# Changing a minibinder against a Haloferacales SHS2 domain protein

The target was an SHS2 domain-containing protein from Haloferacales, and the binder a 65-residue miniprotein. Every structure and binding effect here was computed, not measured.

Target sequence: MTGSDLDAAAARRRLLGTHRETVMEVLACGEAVAEGFETTVGGDPATRESRVLRTDLRTVLDRAGLLEALATLLPDLVAAAGGRLRATPVAAPPYVAVTATGPVLRATLTEARLVIRIETYDVVDGAFCWRDPTPEEAVFVRLR

Starting design: MIIRKEITIDEFEEILEERFGFKGALIVNEILEEGADDPEIKKLLKSRGIPNVALKSNHVIVELE

Predicted starting complex, target first:
Amino acid sequence: MTGSDLDAAAARRRLLGTHRETVMEVLACGEAVAEGFETTVGGDPATRESRVLRTDLRTVLDRAGLLEALATLLPDLVAAAGGRLRATPVAAPPYVAVTATGPVLRATLTEARLVIRIETYDVVDGAFCWRDPTPEEAVFVRLR
Amino acid sequence: MIIRKEITIDEFEEILEERFGFKGALIVNEILEEGADDPEIKKLLKSRGIPNVALKSNHVIVELE
Repeated sequence: MTGSDLDAAAARRRLLGTHRETVMEVLACGEAVAEGFETTVGGDPATRESRVLRTDLRTVLDRAGLLEALATLLPDLVAAAGGRLRATPVAAPPYVAVTATGPVLRATLTEARLVIRIETYDVVDGAFCWRDPTPEEAVFVRLR
Repeated sequence: MIIRKEITIDEFEEILEERFGFKGALIVNEILEEGADDPEIKKLLKSRGIPNVALKSNHVIVELE
């Protein structure tokens, strides 16, 4: 399989199937962090403090072992897409990053980059909101 | 005059919030998701006096005007 034949949808299906429990655990951590949010938007917990959110989410995910778990499953997602990682990923950039909207996995392949997001929070009216997403609503996979 | 710095992600976000407001947080989010090499992000940063950004594992290398 060449880089032009990579299949992001296959990686998404793999994450939502075989690795669904990990996605659910990430979202549970997101919900726990949202319990400390200082405001609401439309009745949903929300924060305007992106740096605090990013730090708190990273800390909770790391303590739950989920950053390591995400790094560990990344080769399987790459393989599902039809690619192969050249190195063993670690639970850190560039492979695993925590953003204010959720964790991101990245794999640089020969002719493409696979980017996998677990969108834990939505951006609404200048705030990051916990809107209780399902795994299907949270997982986005793309090729660059 | 361009000043080159090696700073933390949080320090970088502070700079972006000063120059872009809340949009600065969204720019950091996009950089963390996509990397610093997105042409549209580079163009936007240049417009506000940040001609170059490189994202490393634990820090950011920036050039500031």

The binder's first helix presented D10, E13, E14 and E17 to a target helix carrying S50, R51 and R54. Its second helix lay along the target's strands and loops, with F22 and L26 against target V123 and F128, N29 at target T99 to T101, and E33 and E34 among arginines. This design was the first parent.

## 1. N29H

Binder N29 hydrogen-bonded to target T99, T101 and the backbone of A100 and T101. N29H seemed strongly unfavorable to predicted binding. No reliable pose emerged, perhaps because a bulkier ring could not reproduce the amide's hydrogen bonds.

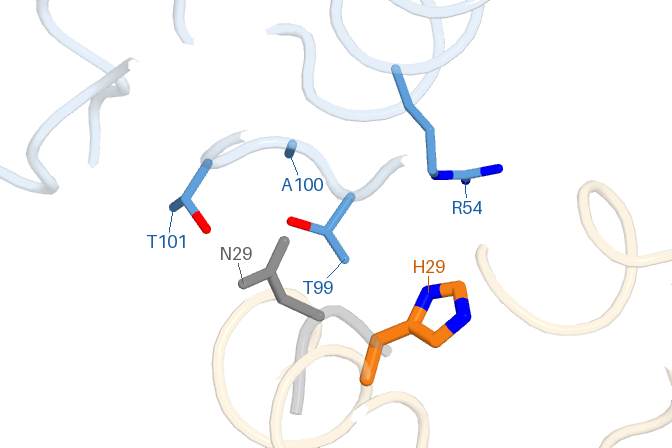
N29H overlaid on the parent's pose near target T99, A100 and T101, with the old side chain gray, the new one orange and target residues blue. These views use one predicted model apiece and draw its polar contacts as dashes; the text counts only contacts that most of the models share.

## 2. E34Q

Binder E34 formed salt bridges with target R142 and R144 and backbone hydrogen bonds to R113 and R144. Here E34Q kept predicted binding about steady, and the parent stayed. Glutamine lost the salt bridges but still packed and hydrogen-bonded against R144, which may have compensated.

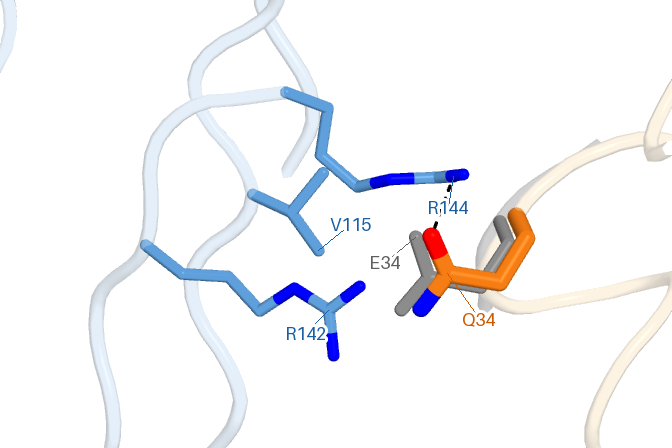
E34Q beside target R142 and R144.

## 3. D10F+E14S+E17K+L55R

Binder D10 paired with target R54, and E14 and E17 with R51; binder L55 had no steady contact. These substitutions reduced predicted affinity. The mutant could not be placed confidently, plausibly because it removed acids facing arginines and added positive charge.

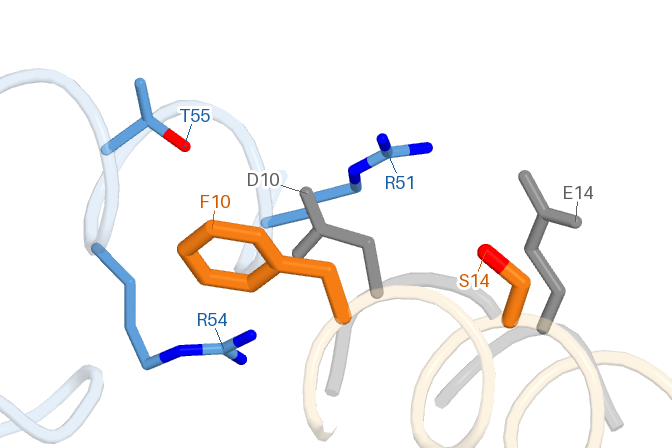
D10F and E14S near target R51 and R54.

## 4. F22E+L26K+N29D+P51I

Binder F22 and L26 packed against target V123 and F128, N29 bonded around target T101, and binder P51 had no stable contact. The combination appeared unfavorable to predicted binding. Its pose was uncertain; charges on a hydrophobic patch were a likely cost, though no change was isolated.

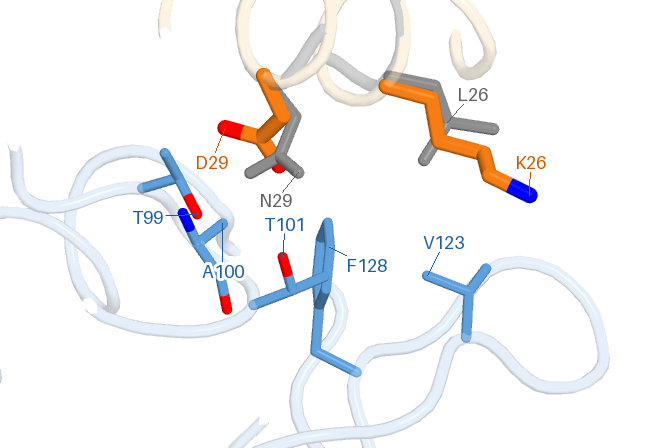
N29D and L26K overlaid on the parent's pose near target T99, T101, V123 and F128.

## 5. I9V+E13D+L26I+E33D

Binder I9 grazed target R54, E13 engaged S50, R51 and R54, L26 met V123 and F128, and E33 bonded to T101 and R117. Here the changes lowered predicted binding sharply. No dependable pose remained. Each change was chemically conservative, so reach or shape probably mattered somewhere.

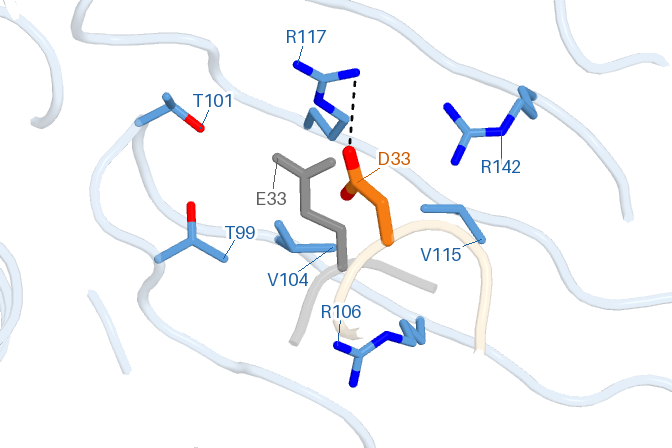
E33D near target T101, V104 and R117.

## 6. E14Q+E17D+F22H+E33D

Binder E14 and E17 paired with target R51, F22 covered V123 and G126 to F128, and E33 paired with R117. These substitutions greatly reduced predicted affinity. The model found no convincing placement, and E33D, shared with the previous mutant, became a suspect.

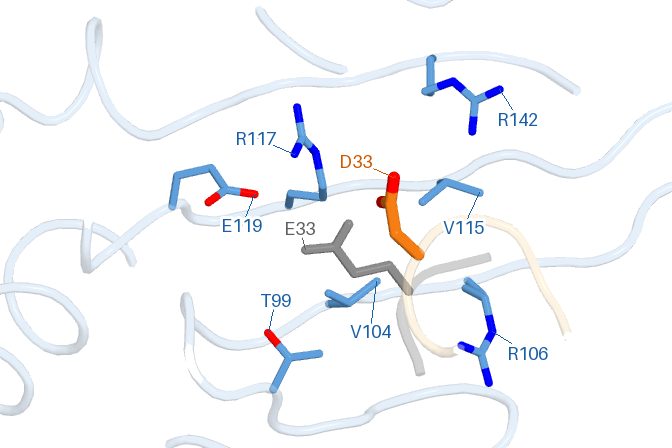
E33D overlaid on the parent's pose near target V104, R117 and E119.

## 7. E33D

Besides bonding to target T101 and R117, binder E33 packed on V104 and lay near the like charge of E119. Alone, E33D seemed strongly unfavorable to predicted binding. The pose was again unresolved. Aspartate probably held its charge too near V104 while offering less carbon to pack, and this change could have sufficed to sink the previous two mutants.

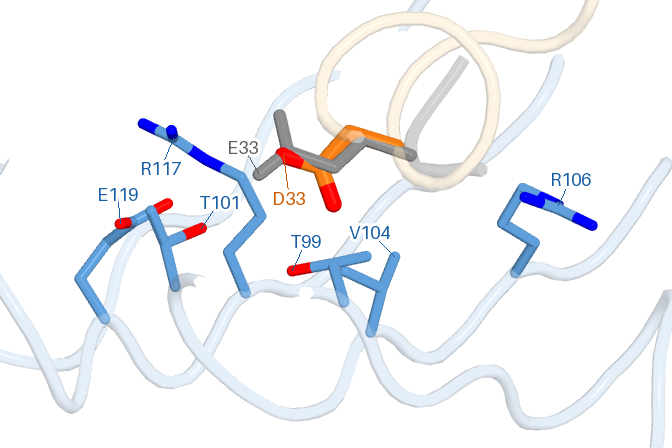
E33D overlaid on the parent's pose near target T101, V104, R117 and E119.

## 8. E13D+E33I

Binder E13 hydrogen-bonded to target S50 and paired with R54, while E33 sat among V104, R117 and E119. Here the pair raised predicted binding and became the parent. D13 kept glutamate's contacts and also packed on R54, while I33 packed on R117; binder E17 lost its bridge to R51. Hydrophobic packing without repulsion from E119 may have outweighed the lost polar bonds, but neither change was tested alone.

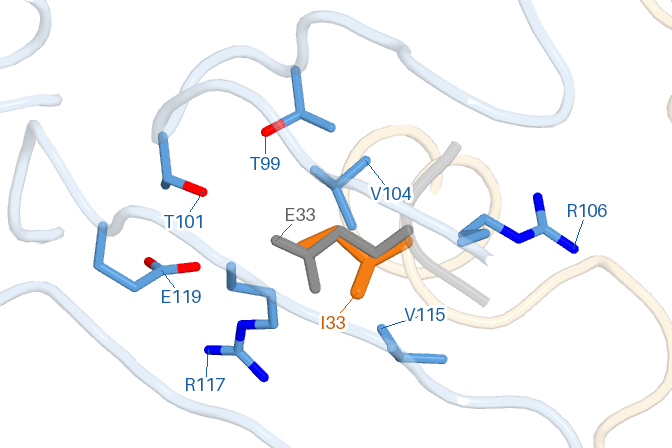
E33I near target V104, R117 and E119.

## 9. V28F+A54E

Neither V28 nor A54 of the binder touched the target steadily. These substitutions greatly reduced predicted affinity. F28 only brushed target R54, binder E54 made no lasting contact, and binder N29 lost its bond to the target's T101 backbone. The contacts hardly explained so large a drop.

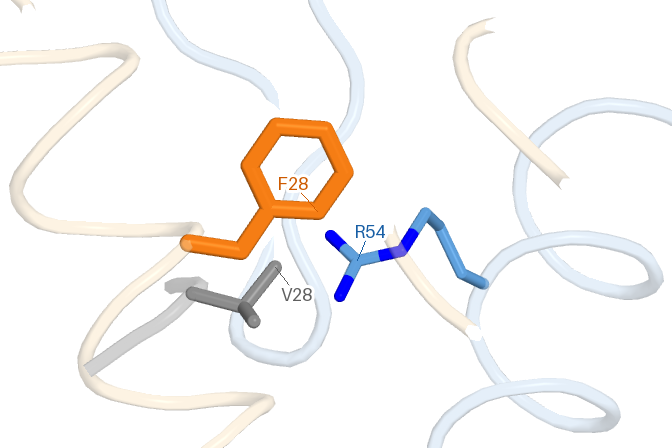
V28F beside target R54.

## 10. D10E+F22V+L26M+L32K

Binder D10 engaged target R51 and R54, F22 and L26 covered V123 and F128, and L32 rested on T99. The set appeared strongly unfavorable to predicted binding. No trustworthy pose came back. A smaller residue at 22 and a lysine near target arginines were both plausible culprits.

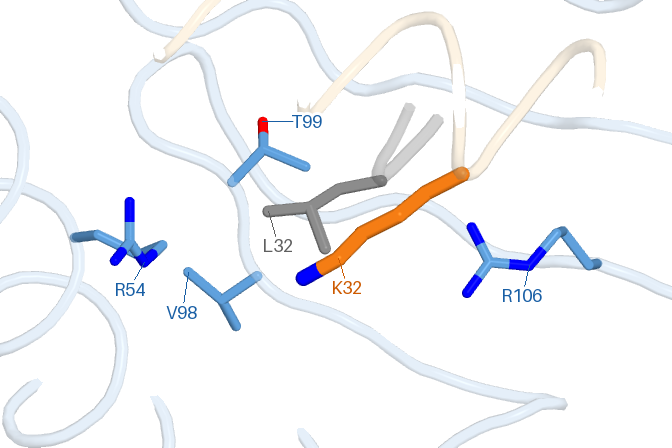
L32K near target R54, T99 and R106.

## 11. E30Q

Binder E30 had no steady partner on the target. Here E30Q raised predicted binding and was carried forward. Q30 found no partner either, although binder N29 gained packing on target A100 and lost its bond to the T101 backbone. The contacts gave no clear reason for the gain.

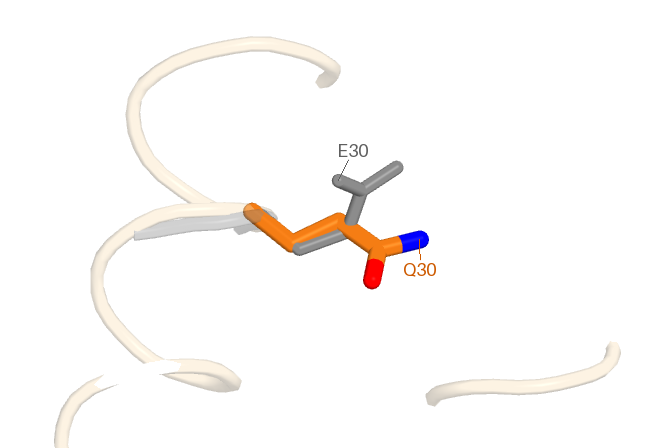
E30Q, with no target residue close enough to draw.

## 12. V28F+S57G

Binder V28 grazed target R54, and S57 grazed P93. These substitutions reduced predicted affinity severely. F28 packed on R54 and G57 still skimmed P93. Binder D10 gained a bridge to target R58 but left R51, and D13 lost its bond to S50, suggesting an unhelpful shift of the first helix.

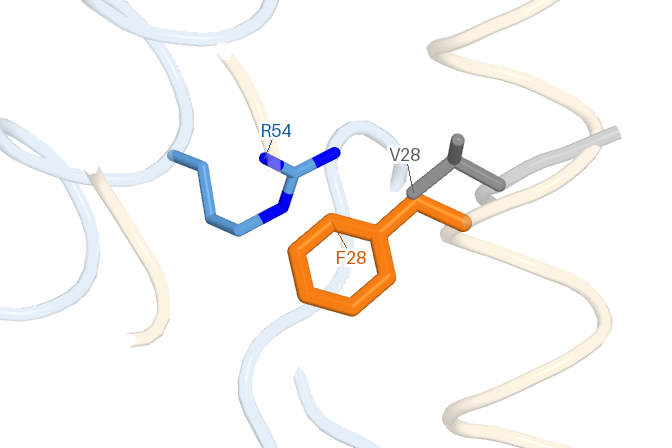
V28F against target R54.

## 13. F22M+I33H

Binder F22 lay across target V123 and G126 to F128, and I33 against T99 and R117. The pair seemed highly unfavorable to predicted binding. With the placement uncertain, either the lost aromatic ring at 22 or the more polar ring at 33 could have been responsible.

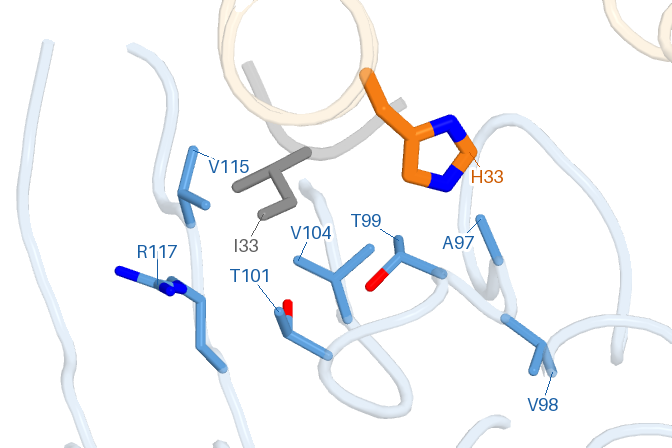
I33H overlaid on the parent's pose near target T99, V104 and R117.

## 14. E34Q

In this parent, binder E34 bridged target R142 and R144, and also packed and backbone-bonded against R144. Here E34Q lowered predicted binding. Q34 showed only a backbone hydrogen bond to target R113. Unlike in mutant 2, it did not hold R144, so perhaps nothing offset the missing charge.

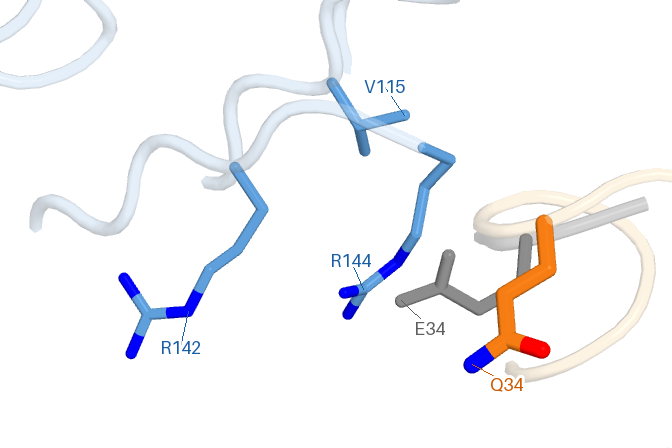
E34Q near target R142 and R144.

## 15. I9Q+L26W+N29S+D37E

Binder I9 skimmed target R54, L26 met V123 and F128, N29 bonded along T99 to T101, and D37 paired with R144. These substitutions greatly reduced predicted affinity. The complex could not be modelled confidently; serine may have been too short, or tryptophan too large.

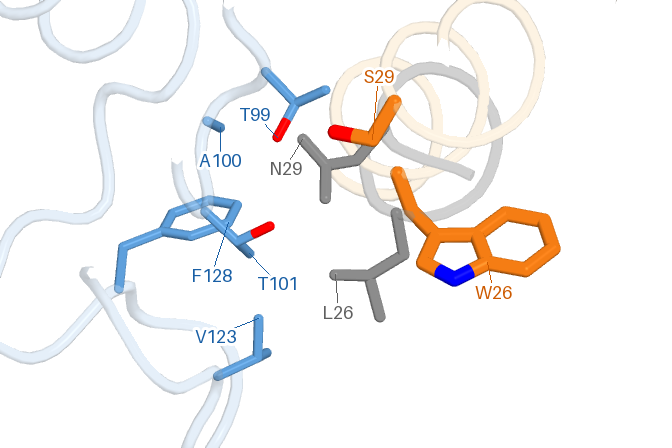
N29S and L26W near target T99, T101, V123 and F128.

## 16. D10E+N29Y

Binder D10 paired with target R54, and N29 fitted against T99, A100 and T101. The pair appeared strongly unfavorable to predicted binding. Like every mutant replacing N29, it lacked a reliable pose, suggesting a closely fitted amide site, though D10E may have contributed.

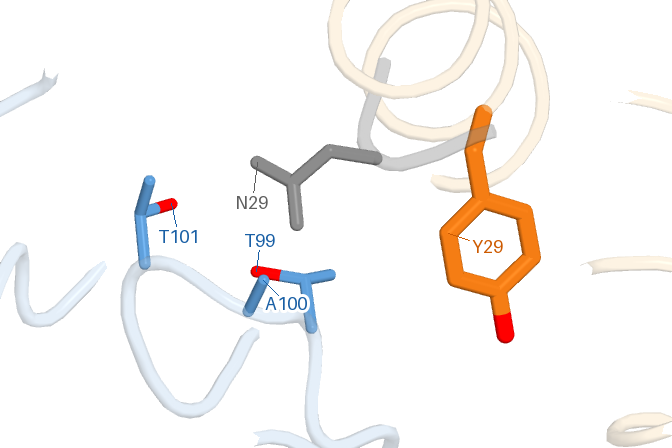
N29Y near target T99, A100 and T101.

## 17. D13Y+S57I

Binder D13 bonded to target S50 and R54, while S57 lightly touched P93. Here the changes lowered predicted binding steeply. Y13 packed on target R54 and A100 and bonded to the A100 backbone, and I57 packed on P94. But the salt bridge at 13 vanished, and binder N29 and I33 both lost target T99, which probably outweighed the new contacts.

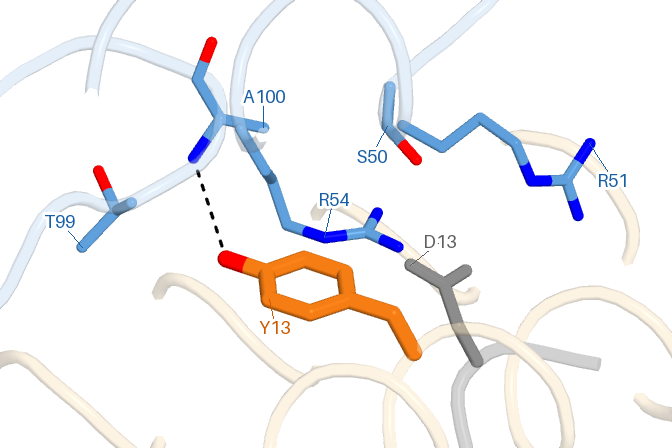
D13Y near target S50, R54, T99 and A100.

## 18. A25E+I33P

Binder A25 packed on target F128, and I33 on T99 and R117. These substitutions greatly reduced predicted affinity. No credible pose survived. Glutamate probably suited the aromatic neighbor poorly, and proline may have distorted the binder's helix.

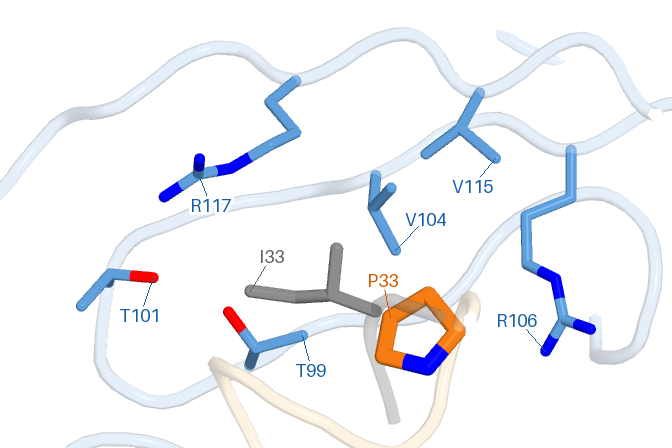
I33P overlaid on the parent's pose near target T99, V104 and R117.

## 19. E14K+V28F+L55Q+S57G

In this parent, binder E14 and L55 had no steady contact, V28 grazed target R54, and S57 grazed P93. The combination seemed favorable to predicted binding and was kept. F28 packed on target R54 and K14 brushed R51, while Q55 and G57 had no steady partners. Binder D13 gained a bridge to target R51, D38 one to R144, and I33 reached V104; D10 let go of R51 and R54, and D13 of S50. Only E14K+L55Q separated this from mutant 12, so one or both made the difference, possibly by resettling the first helix.

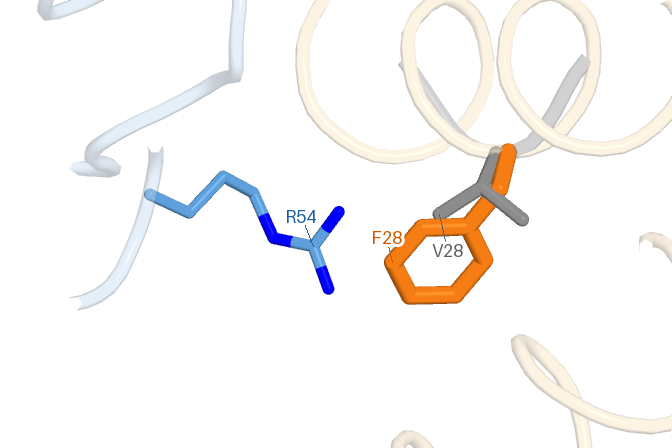
V28F beside target R54.

## What the target wants

Mutant 19 was the best design, carrying E13D+E14K+V28F+E30Q+I33I's neighbors unchanged only at positions not listed here: its full set of changes was E13D+E14K+V28F+E30Q+E33I+L55Q+S57G. Its modelled interface was confident, and its predicted binding far exceeded that of the start.

Final design: MIIRKEITIDEFDKILEERFGFKGALIFNQILIEGADDPEIKKLLKSRGIPNVAQKGNHVIVELE

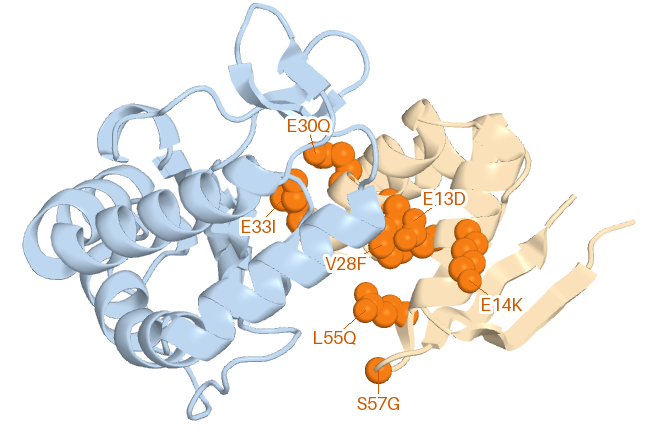
The final complex, with the target pale blue, the binder pale orange and side chains that differ from the start as orange spheres.

The predictions favored a hydrophobic second helix with acids on either side. Binder F22 and L26 covered target V123 and F128, and L32 and I33 packed around target T99, with I33 also reaching V104 and R117. Between them, asparagine at 29 hydrogen-bonded to target A100 and T101. Binder D13 and E17 met target R51, with D13 also pairing with R54, while E34, D37 and D38 met the cluster of target R113, R142 and R144. Glutamine was preferred to glutamate at binder position 30, for unclear reasons, and F28 against target R54 succeeded only alongside E14K+L55Q+S57G.

The clearest things to avoid in these predictions were histidine at binder position 29, aspartate at 33 and, in the later parent, glutamine at 34. Replacing F22, L26 or L32, or putting tyrosine at 13, also fared badly, but always with other changes, so those cautions were less certain.